Designing a minibinder against a DUF192 protein

How does a small protein grip a surface that is partly polar backbone and partly greasy side chains? The DUF192 domain-containing protein from Desulfallaceae poses this problem. Its site offers a strand edge that can accept a hydrogen-bonding partner, with aromatic and charged residues nearby. A binder has to cover the nonpolar patches while compensating the polar groups for the water they lose. Every structure and binding outcome here is computed, and nothing has been measured.

The target sequence: MKIYIGKRLIADQVFMADNLFTRLKGLLGKTCMEQGQAMVIKPCNSIHTCFMRFNIDVLFIGKNNEVVKVVRNMAPFRFAAAIKAKYVIELPANFGIKPGELVEVLRSD

The starting 77-residue minibinder: SLKDRLGAGHHNFDPKEIIEIAAEMHSLLAAFRNKGSKAAAKKLKKLIKKYLKSKSENVRRFADDMKVVLEYLEAQQ

This is the structural model for those sequences.
Amino acid sequence: MKIYIGKRLIADQVFMADNLFTRLKGLLGKTCMEQGQAMVIKPCNSIHTCFMRFNIDVLFIGKNNEVVKVVRNMAPFRFAAAIKAKYVIELPANFGIKPGELVEVLRSD
Amino acid sequence: SLKDRLGAGHHNFDPKEIIEIAAEMHSLLAAFRNKGSKAAAKKLKKLIKKYLKSKSENVRRFADDMKVVLEYLEAQQ
Repeated sequence: MKIYIGKRLIADQVFMADNLFTRLKGLLGKTCMEQGQAMVIKPCNSIHTCFMRFNIDVLFIGKNNEVVKVVRNMAPFRFAAAIKAKYVIELPANFGIKPGELVEVLRSD
Repeated sequence: SLKDRLGAGHHNFDPKEIIEIAAEMHSLLAAFRNKGSKAAAKKLKKLIKKYLKSKSENVRRFADDMKVVLEYLEAQQ
């Protein structure tokens, strides 16, 4: 799987976390997210980082694949939510995506 | 062990639930930062007790997730 904003590739190692079990496997034992990695959590409109050991960027994605909210460099022991969000993308800290951008999550061939 | 869990907690609430839960969590996490784990644990116990009684499965699941956070906070004491 790959994630694009326009023609820009933002992740080429995408983990889908559509349940609790998959979520726990995605970041287990890590000290950071690596560049090129992303986690997609669907459905999701709320996140807490109480179990995290490192910072991440969090994108809240609306029904039209638009970024409706960004939490940059989200530290452990924080909470964030977006009423309009349908799903969340987690990225390496300080990735720099802005609200209003359109996201495409594509299968790799 | 539950203390070895890694990764973010992810939840999906109805819009009306988000406003209240966000306010409760922001208050709890502010107490953690300003007054330490004992103060945060006290607030979290009340939050868990309240949300375990919710008719919403998503809110009850969140309360269960918060039990793990409570264990972590109590271990810091």

In the starting model, binder residues 9 to 12 form a short strand that pairs with the target's N45 to H48. The binder's first helix lies near target F77, F79 and I83, and its third helix near target H48 and F51. All substitutions are in the binder, and each mutant is made from and compared with the parent, meaning the best design so far.

1. Is I21V + F32A a neutral change for binding? Yes, it is predicted to be about neutral, and the parent stays. Both positions are in the first helix. Valine at 21 still rests against target F79, whereas alanine at 32 loses the phenylalanine's contact with target F77. That aromatic contact appears dispensable, at least alongside I21V.

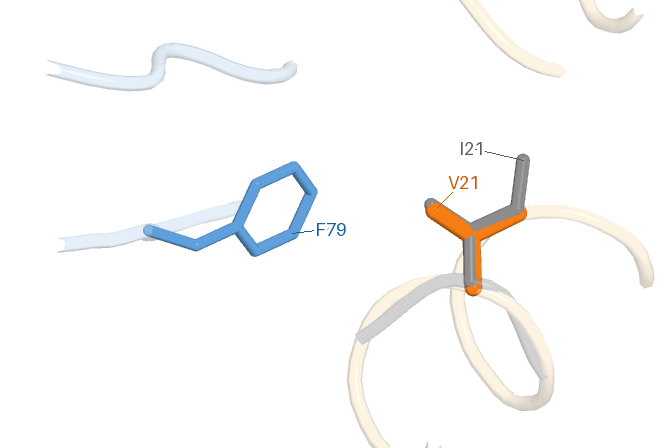
I21V beside target F79, with the old side chain gray, the new one orange and target residues blue, as in all the close-ups. In every panel, a dashed line is a polar contact in that particular model; a bond that most other predictions lack is treated as absent in the text.

2. Is there any binding benefit from R33L + L73S? None: the pair is predicted to be a large liability and is discarded. Binder R33, in the first helix, sits near the like charge of target R78, while binder L73, in the third, only grazes target F77. Removing a repulsion sounds helpful, yet the mutant cannot be placed reliably on the target. The old contacts do not explain this, and neither substitution can be blamed individually.

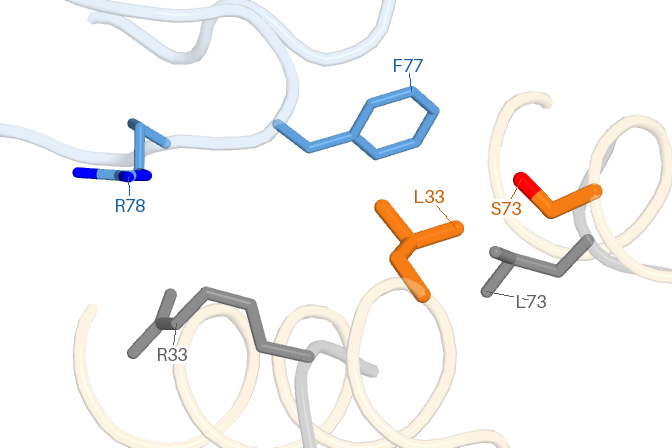
R33L + L73S overlaid on the parent's pose, with target F77 and R78.

3. Does R5D give better affinity than the parent has? No, predicted affinity is poorer, so the arginine stays. From the binder's opening loop, R5 lies against target F51, whereas aspartate only brushes F51 and target K25. Binder Y72 picks up a contact with F51, but the mutant still falls short. Arginine's long chain and flat, positive tip probably suit an aromatic ring better than a short carboxylate does.

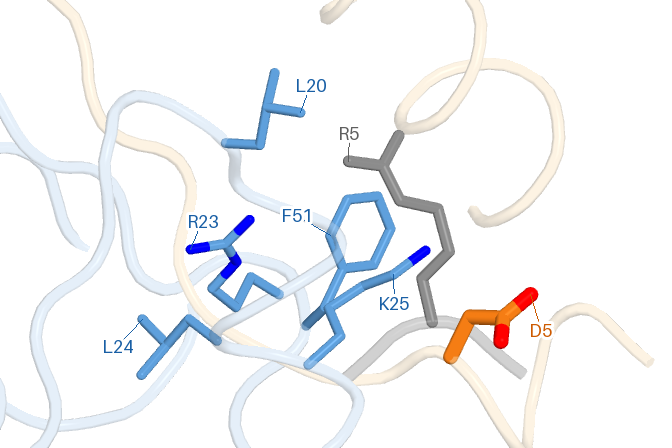
R5D with target L20, R23, L24, K25 and F51.

4. Is G9Y neutral for binding? No, it is predicted to be strongly detrimental and is dropped. Position 9, in the binder's strand, keeps its backbone hydrogen bond to target H48, and the new ring presses against that histidine. Binder M25 also gains contact with H48, but binder D65 loses its hydrogen bond to it. The likely reading is that a side chain here crowds the histidine's surroundings, at a cost the extra contacts cannot repay.

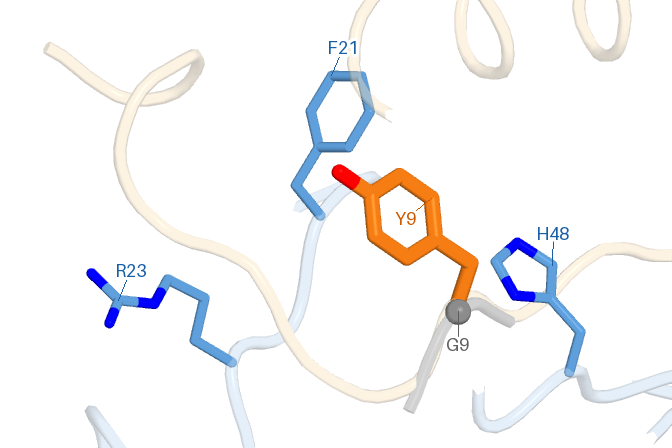
G9Y with target F21, R23 and H48.

5. Does H11F bring any binding benefit? Yes, a predicted benefit, and this mutant becomes the parent. Strand position 11 keeps its backbone hydrogen bonds to target N45 and S46, and the phenyl ring adds contact with target H48. Binder F13 also reaches target F79, although binder N12 loses its bond to the backbone of target N45. A nonpolar ring plausibly covers this spot better than histidine, whose nitrogens need partners when buried.

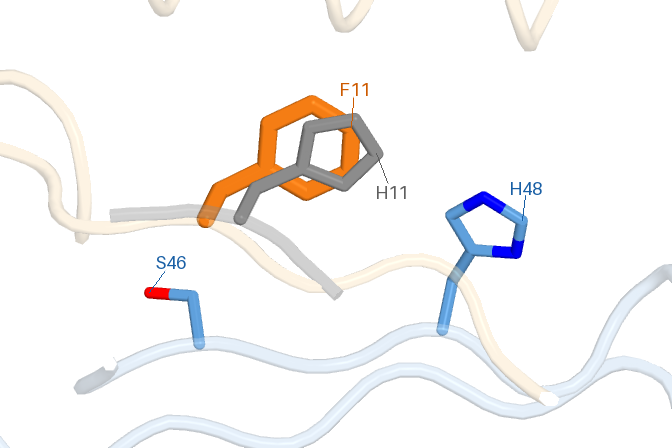
H11F with target S46 and H48.

6. Does F11K improve on the new parent's affinity? No, predicted affinity is far poorer, and F11 is retained. The phenylalanine pairs through its backbone with target N45 and S46 and leans on target H48; with lysine, no dependable bound arrangement emerges. Lysine has the same backbone groups, so the inference is that a flexible, charged side chain fits badly where a ring is favored.

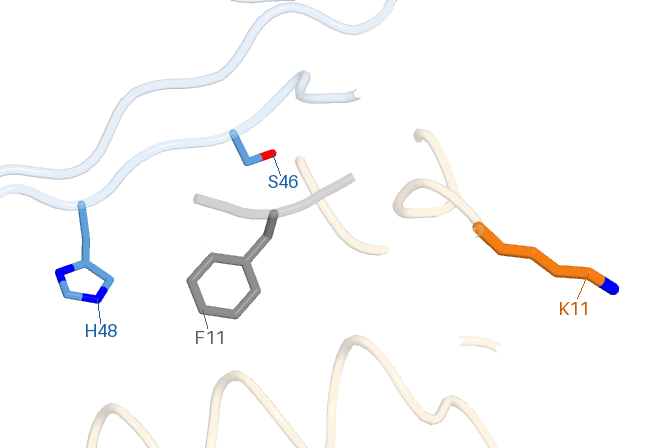
F11K overlaid on the parent's pose, with target S46 and H48.

7. Is R5M + I18L a neutral change? No, the prediction is that it harms binding, and the parent stands. Methionine at 5 makes only glancing contact with target F51. Leucine at 18, in the first helix, keeps isoleucine's contacts with target A81 and I83 and adds target N45. Elsewhere, binder N12 loses its hydrogen bond to N45, and binder F62 leaves target H48. Weaker coverage of F51 echoes R5D, though this mutant alone cannot separate the two substitutions.

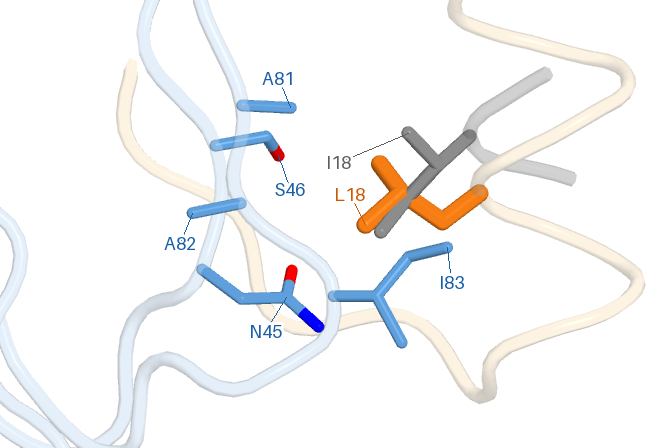
I18L, from R5M + I18L, with target N45, S46, A81, A82 and I83.

8. Is there a binding benefit from I18L + M25N? The prediction shows neither benefit nor harm, so neither substitution is kept. Binder L18 again touches target N45, A81 and I83. Further along the helix, asparagine at 25 scarcely reaches target F79, which methionine lay against. Both changes seem tolerable, unless their effects cancel. This points toward R5M as the likelier cause of the previous mutant's decline.

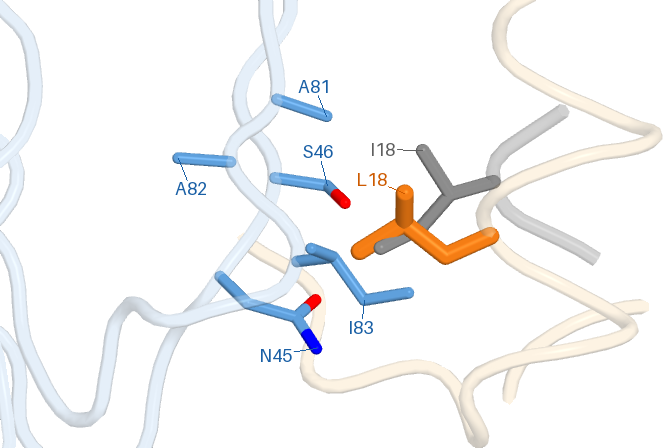
I18L, from I18L + M25N, with target N45, S46, A81, A82 and I83.

9. Does D65L bind more tightly than the parent? No, it is predicted to bind far less well and is set aside. Binder D65, in the third helix, hydrogen-bonds to target H48 and nestles against both H48 and target F51. Leucine is similar in shape but cannot make that bond, and the mutant has no trustworthy docked position. The histidine probably needs its polar partner, a reading consistent with the loss of the same bond in G9Y.

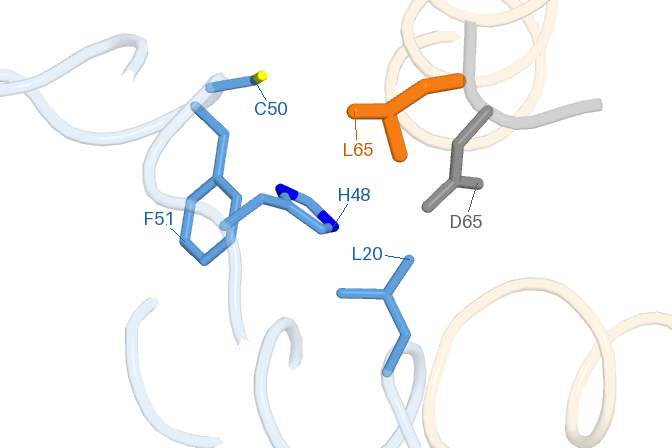
D65L with target L20, H48, C50 and F51.

10. Is L6K + K16E neutral for binding? No, it is predicted to be beneficial, and both substitutions pass into the new parent. In the previous parent, loop residue L6 touches target L24 and bonds through its backbone to target R23. Lysine instead sits near target R53, a like charge. Position 16, in the first helix, has no lasting target contact before or after. Binder H26 gains a hydrogen bond to the backbone of target F77 and contact with target R78, while binder I18 exchanges target I83 for F79. The substituted residues' own contacts do not explain the gain. A resettling of the helix might, but neither substitution can claim the credit.

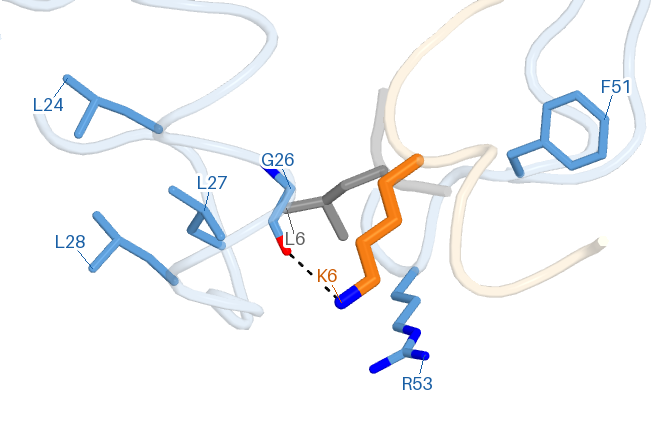
L6K with target L24, G26, L27, L28, F51 and R53.

11. Does binding gain anything from F11K + I18K? Nothing: the pair is a predicted liability, and the parent is kept. Lysine at 11 loses phenylalanine's strand pairing and its contact with target H48. Lysine at 18 gives up target F79 and A81 and merely skims target N45. The binder shifts, and its G9 loses the backbone bond to H48. Both substitutions put charge in place of nonpolar contact, and the earlier single mutant suggests that F11K could be enough to unsettle the strand.

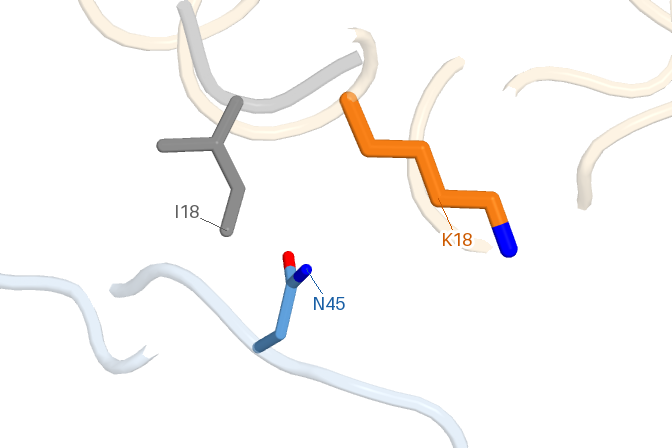
I18K near target N45, with the parent overlaid on the mutant's pose.

12. Does V69A give higher affinity than the parent? No, predicted affinity is about equal, and valine stays. In the third helix, V69 touches target C50, F51 and F77, while alanine reaches only C50. Binder Y72 and L73 gain contact with F77, so these neighbors may make up for the smaller side chain.

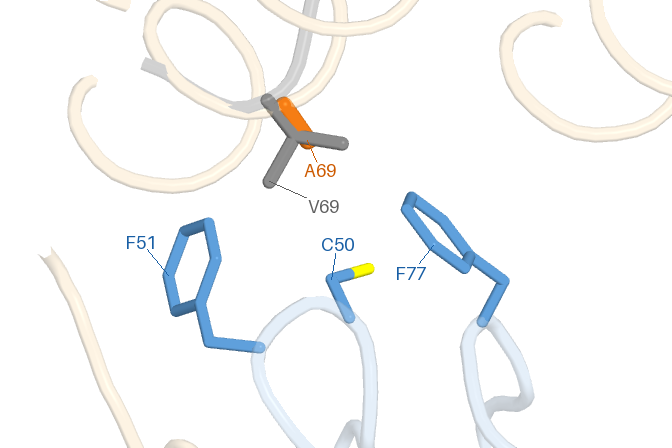
V69A with target C50, F51 and F77.

13. Is M66N a neutral change? No, it is predicted to be highly detrimental and is not kept. Binder M66, next to D65 in the third helix, rests on target H48. With asparagine, the model cannot settle on a bound position. A short polar amide is probably a poor replacement for methionine's pliable nonpolar cover, and it may also disturb the binder's own packing.

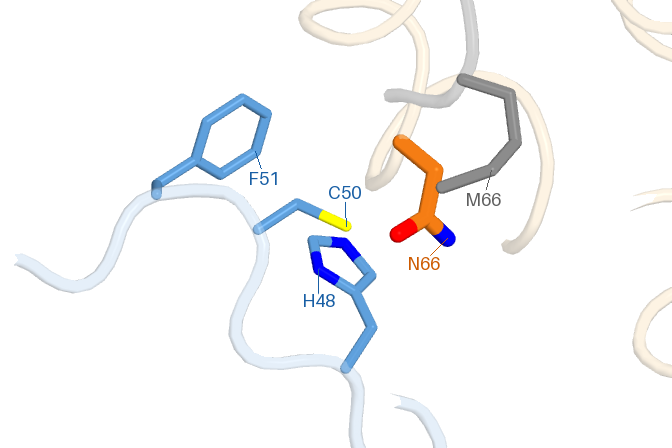
M66N overlaid on the parent's pose, with target H48, C50 and F51.

14. Is any binding benefit gained from G9P? None: it is predicted to be a severe liability, and glycine remains. Binder G9 pairs backbone to backbone with target H48, while the proline mutant yields no credible complex. Proline lacks an amide hydrogen and restricts the backbone, both unhelpful for strand pairing. Like tyrosine, it also adds bulk where space seems scarce.

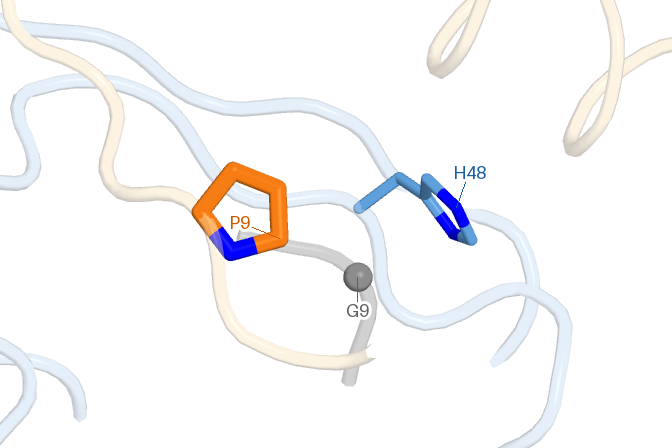
G9P overlaid on the parent's pose, with target H48.

15. Does A22V + L29A surpass the parent in affinity? No, predicted affinity is lower, and the pair is dropped. In the first helix, valine at 22 touches target F79 as alanine does, and position 29 loses a marginal contact with target C50. Binder I18 also leaves F79, binder H26 loses its bond to the backbone of target F77, and binder M66 leaves target H48. Added bulk at 22 or lost support at 29 could unseat the helix, but the two are not tested separately.

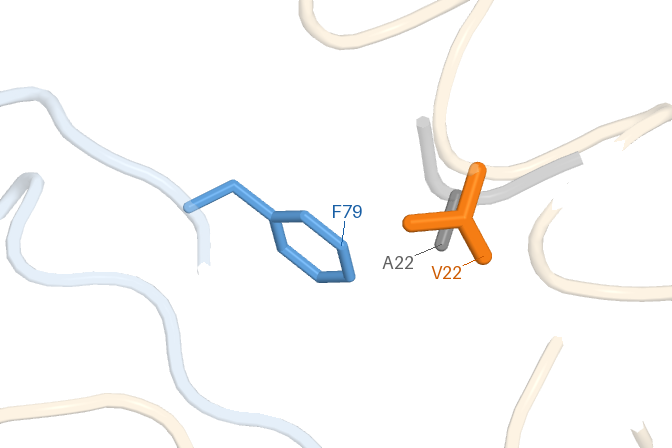
A22V with target F79.

16. Is G9S + R33Y neutral for binding? No, it is detrimental in the prediction, so the parent carries on. Serine at 9 keeps the backbone bond to target H48 and adds both contact and a further hydrogen bond with it. Tyrosine at 33 keeps arginine's contact with target F77 and removes the like charge near target R78. These apparent gains do not explain the decline. Every mutant that replaces G9 fares worse, which makes serine a suspect, but R33Y may contribute.

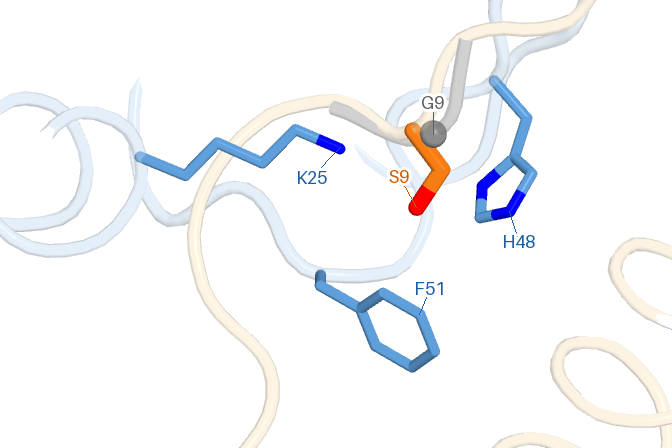
G9S with target K25, H48 and F51.

17. Is there any binding benefit from P15S? Yes, a benefit is predicted, and the mutant becomes the parent. In the loop before the first helix, proline lies against target I83, which serine hardly reaches. The helix contacts rearrange: binder I19 meets target A81 and I83, and binder A23 meets target F79, while binder I18 leaves F79 and A81. Binder V69 also loses target C50. A more flexible loop plausibly lets the helix seat better, despite less contact at position 15 itself.

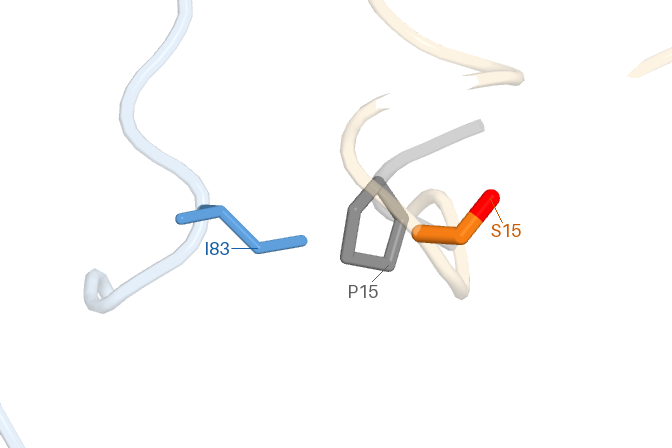
P15S with target I83.

18. Does R33K give better affinity than the parent has? No, predicted affinity is about the same, so arginine stays. Lysine keeps the contact with target F77 and is no longer close to the charge of target R78. That repulsion therefore seems to cost little, consistent with the lack of improvement in the other mutants that replace R33.

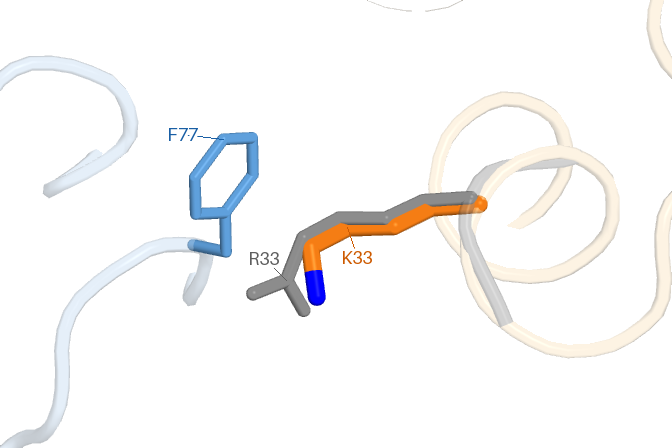
R33K with target F77.

The best design overall carries L6K + H11F + P15S + K16E. It is predicted to bind far better than the starting design, and its interface is modelled with confidence.

Its sequence: SLKDRKGAGHFNFDSEEIIEIAAEMHSLLAAFRNKGSKAAAKKLKKLIKKYLKSKSENVRRFADDMKVVLEYLEAQQ

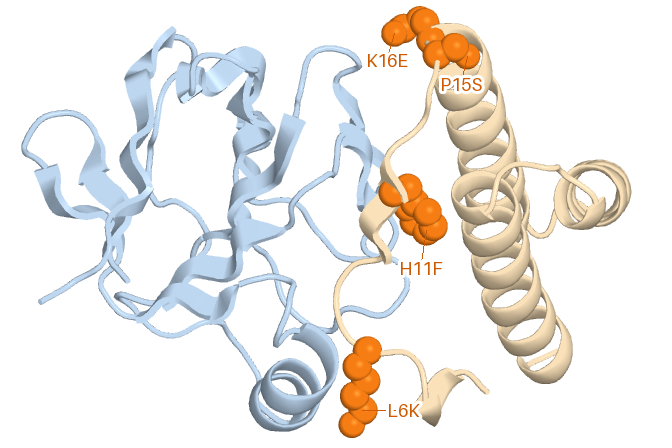
The whole final complex, with the target pale blue, the binder pale orange and the side chains that differ from the start shown as orange spheres.

What does this target want from a binder? The predictions favor a strand paired with target N45 to H48, and a carefully matched set of neighbors for H48. On the binder, these are glycine at 9, phenylalanine at 11, aspartate at 65 as a hydrogen-bond partner, and methionine at 66 as nonpolar cover. Binder H10 bonds to target E90 in the final model, though its importance is untested.

Around that center, the predictions favor arginine at binder position 5 against target F51, and serine over proline at 15, with binder I19, A22, A23 and H26 lining the target surface from F77 to I83. Binder K6 and E16 are favored as a pair. Binder position 69 tolerates alanine and 33 tolerates lysine, while 18, 21, 25 and 32 accept the conservative or smaller replacements tried in the neutral pairs.

The predictions argue against bulk or proline at binder position 9, lysine at 11, leucine at 65, asparagine at 66 and aspartate at 5. They also caution against assuming that an added contact or a removed like charge will help, since several mutants achieve one of these and are still predicted to bind less well.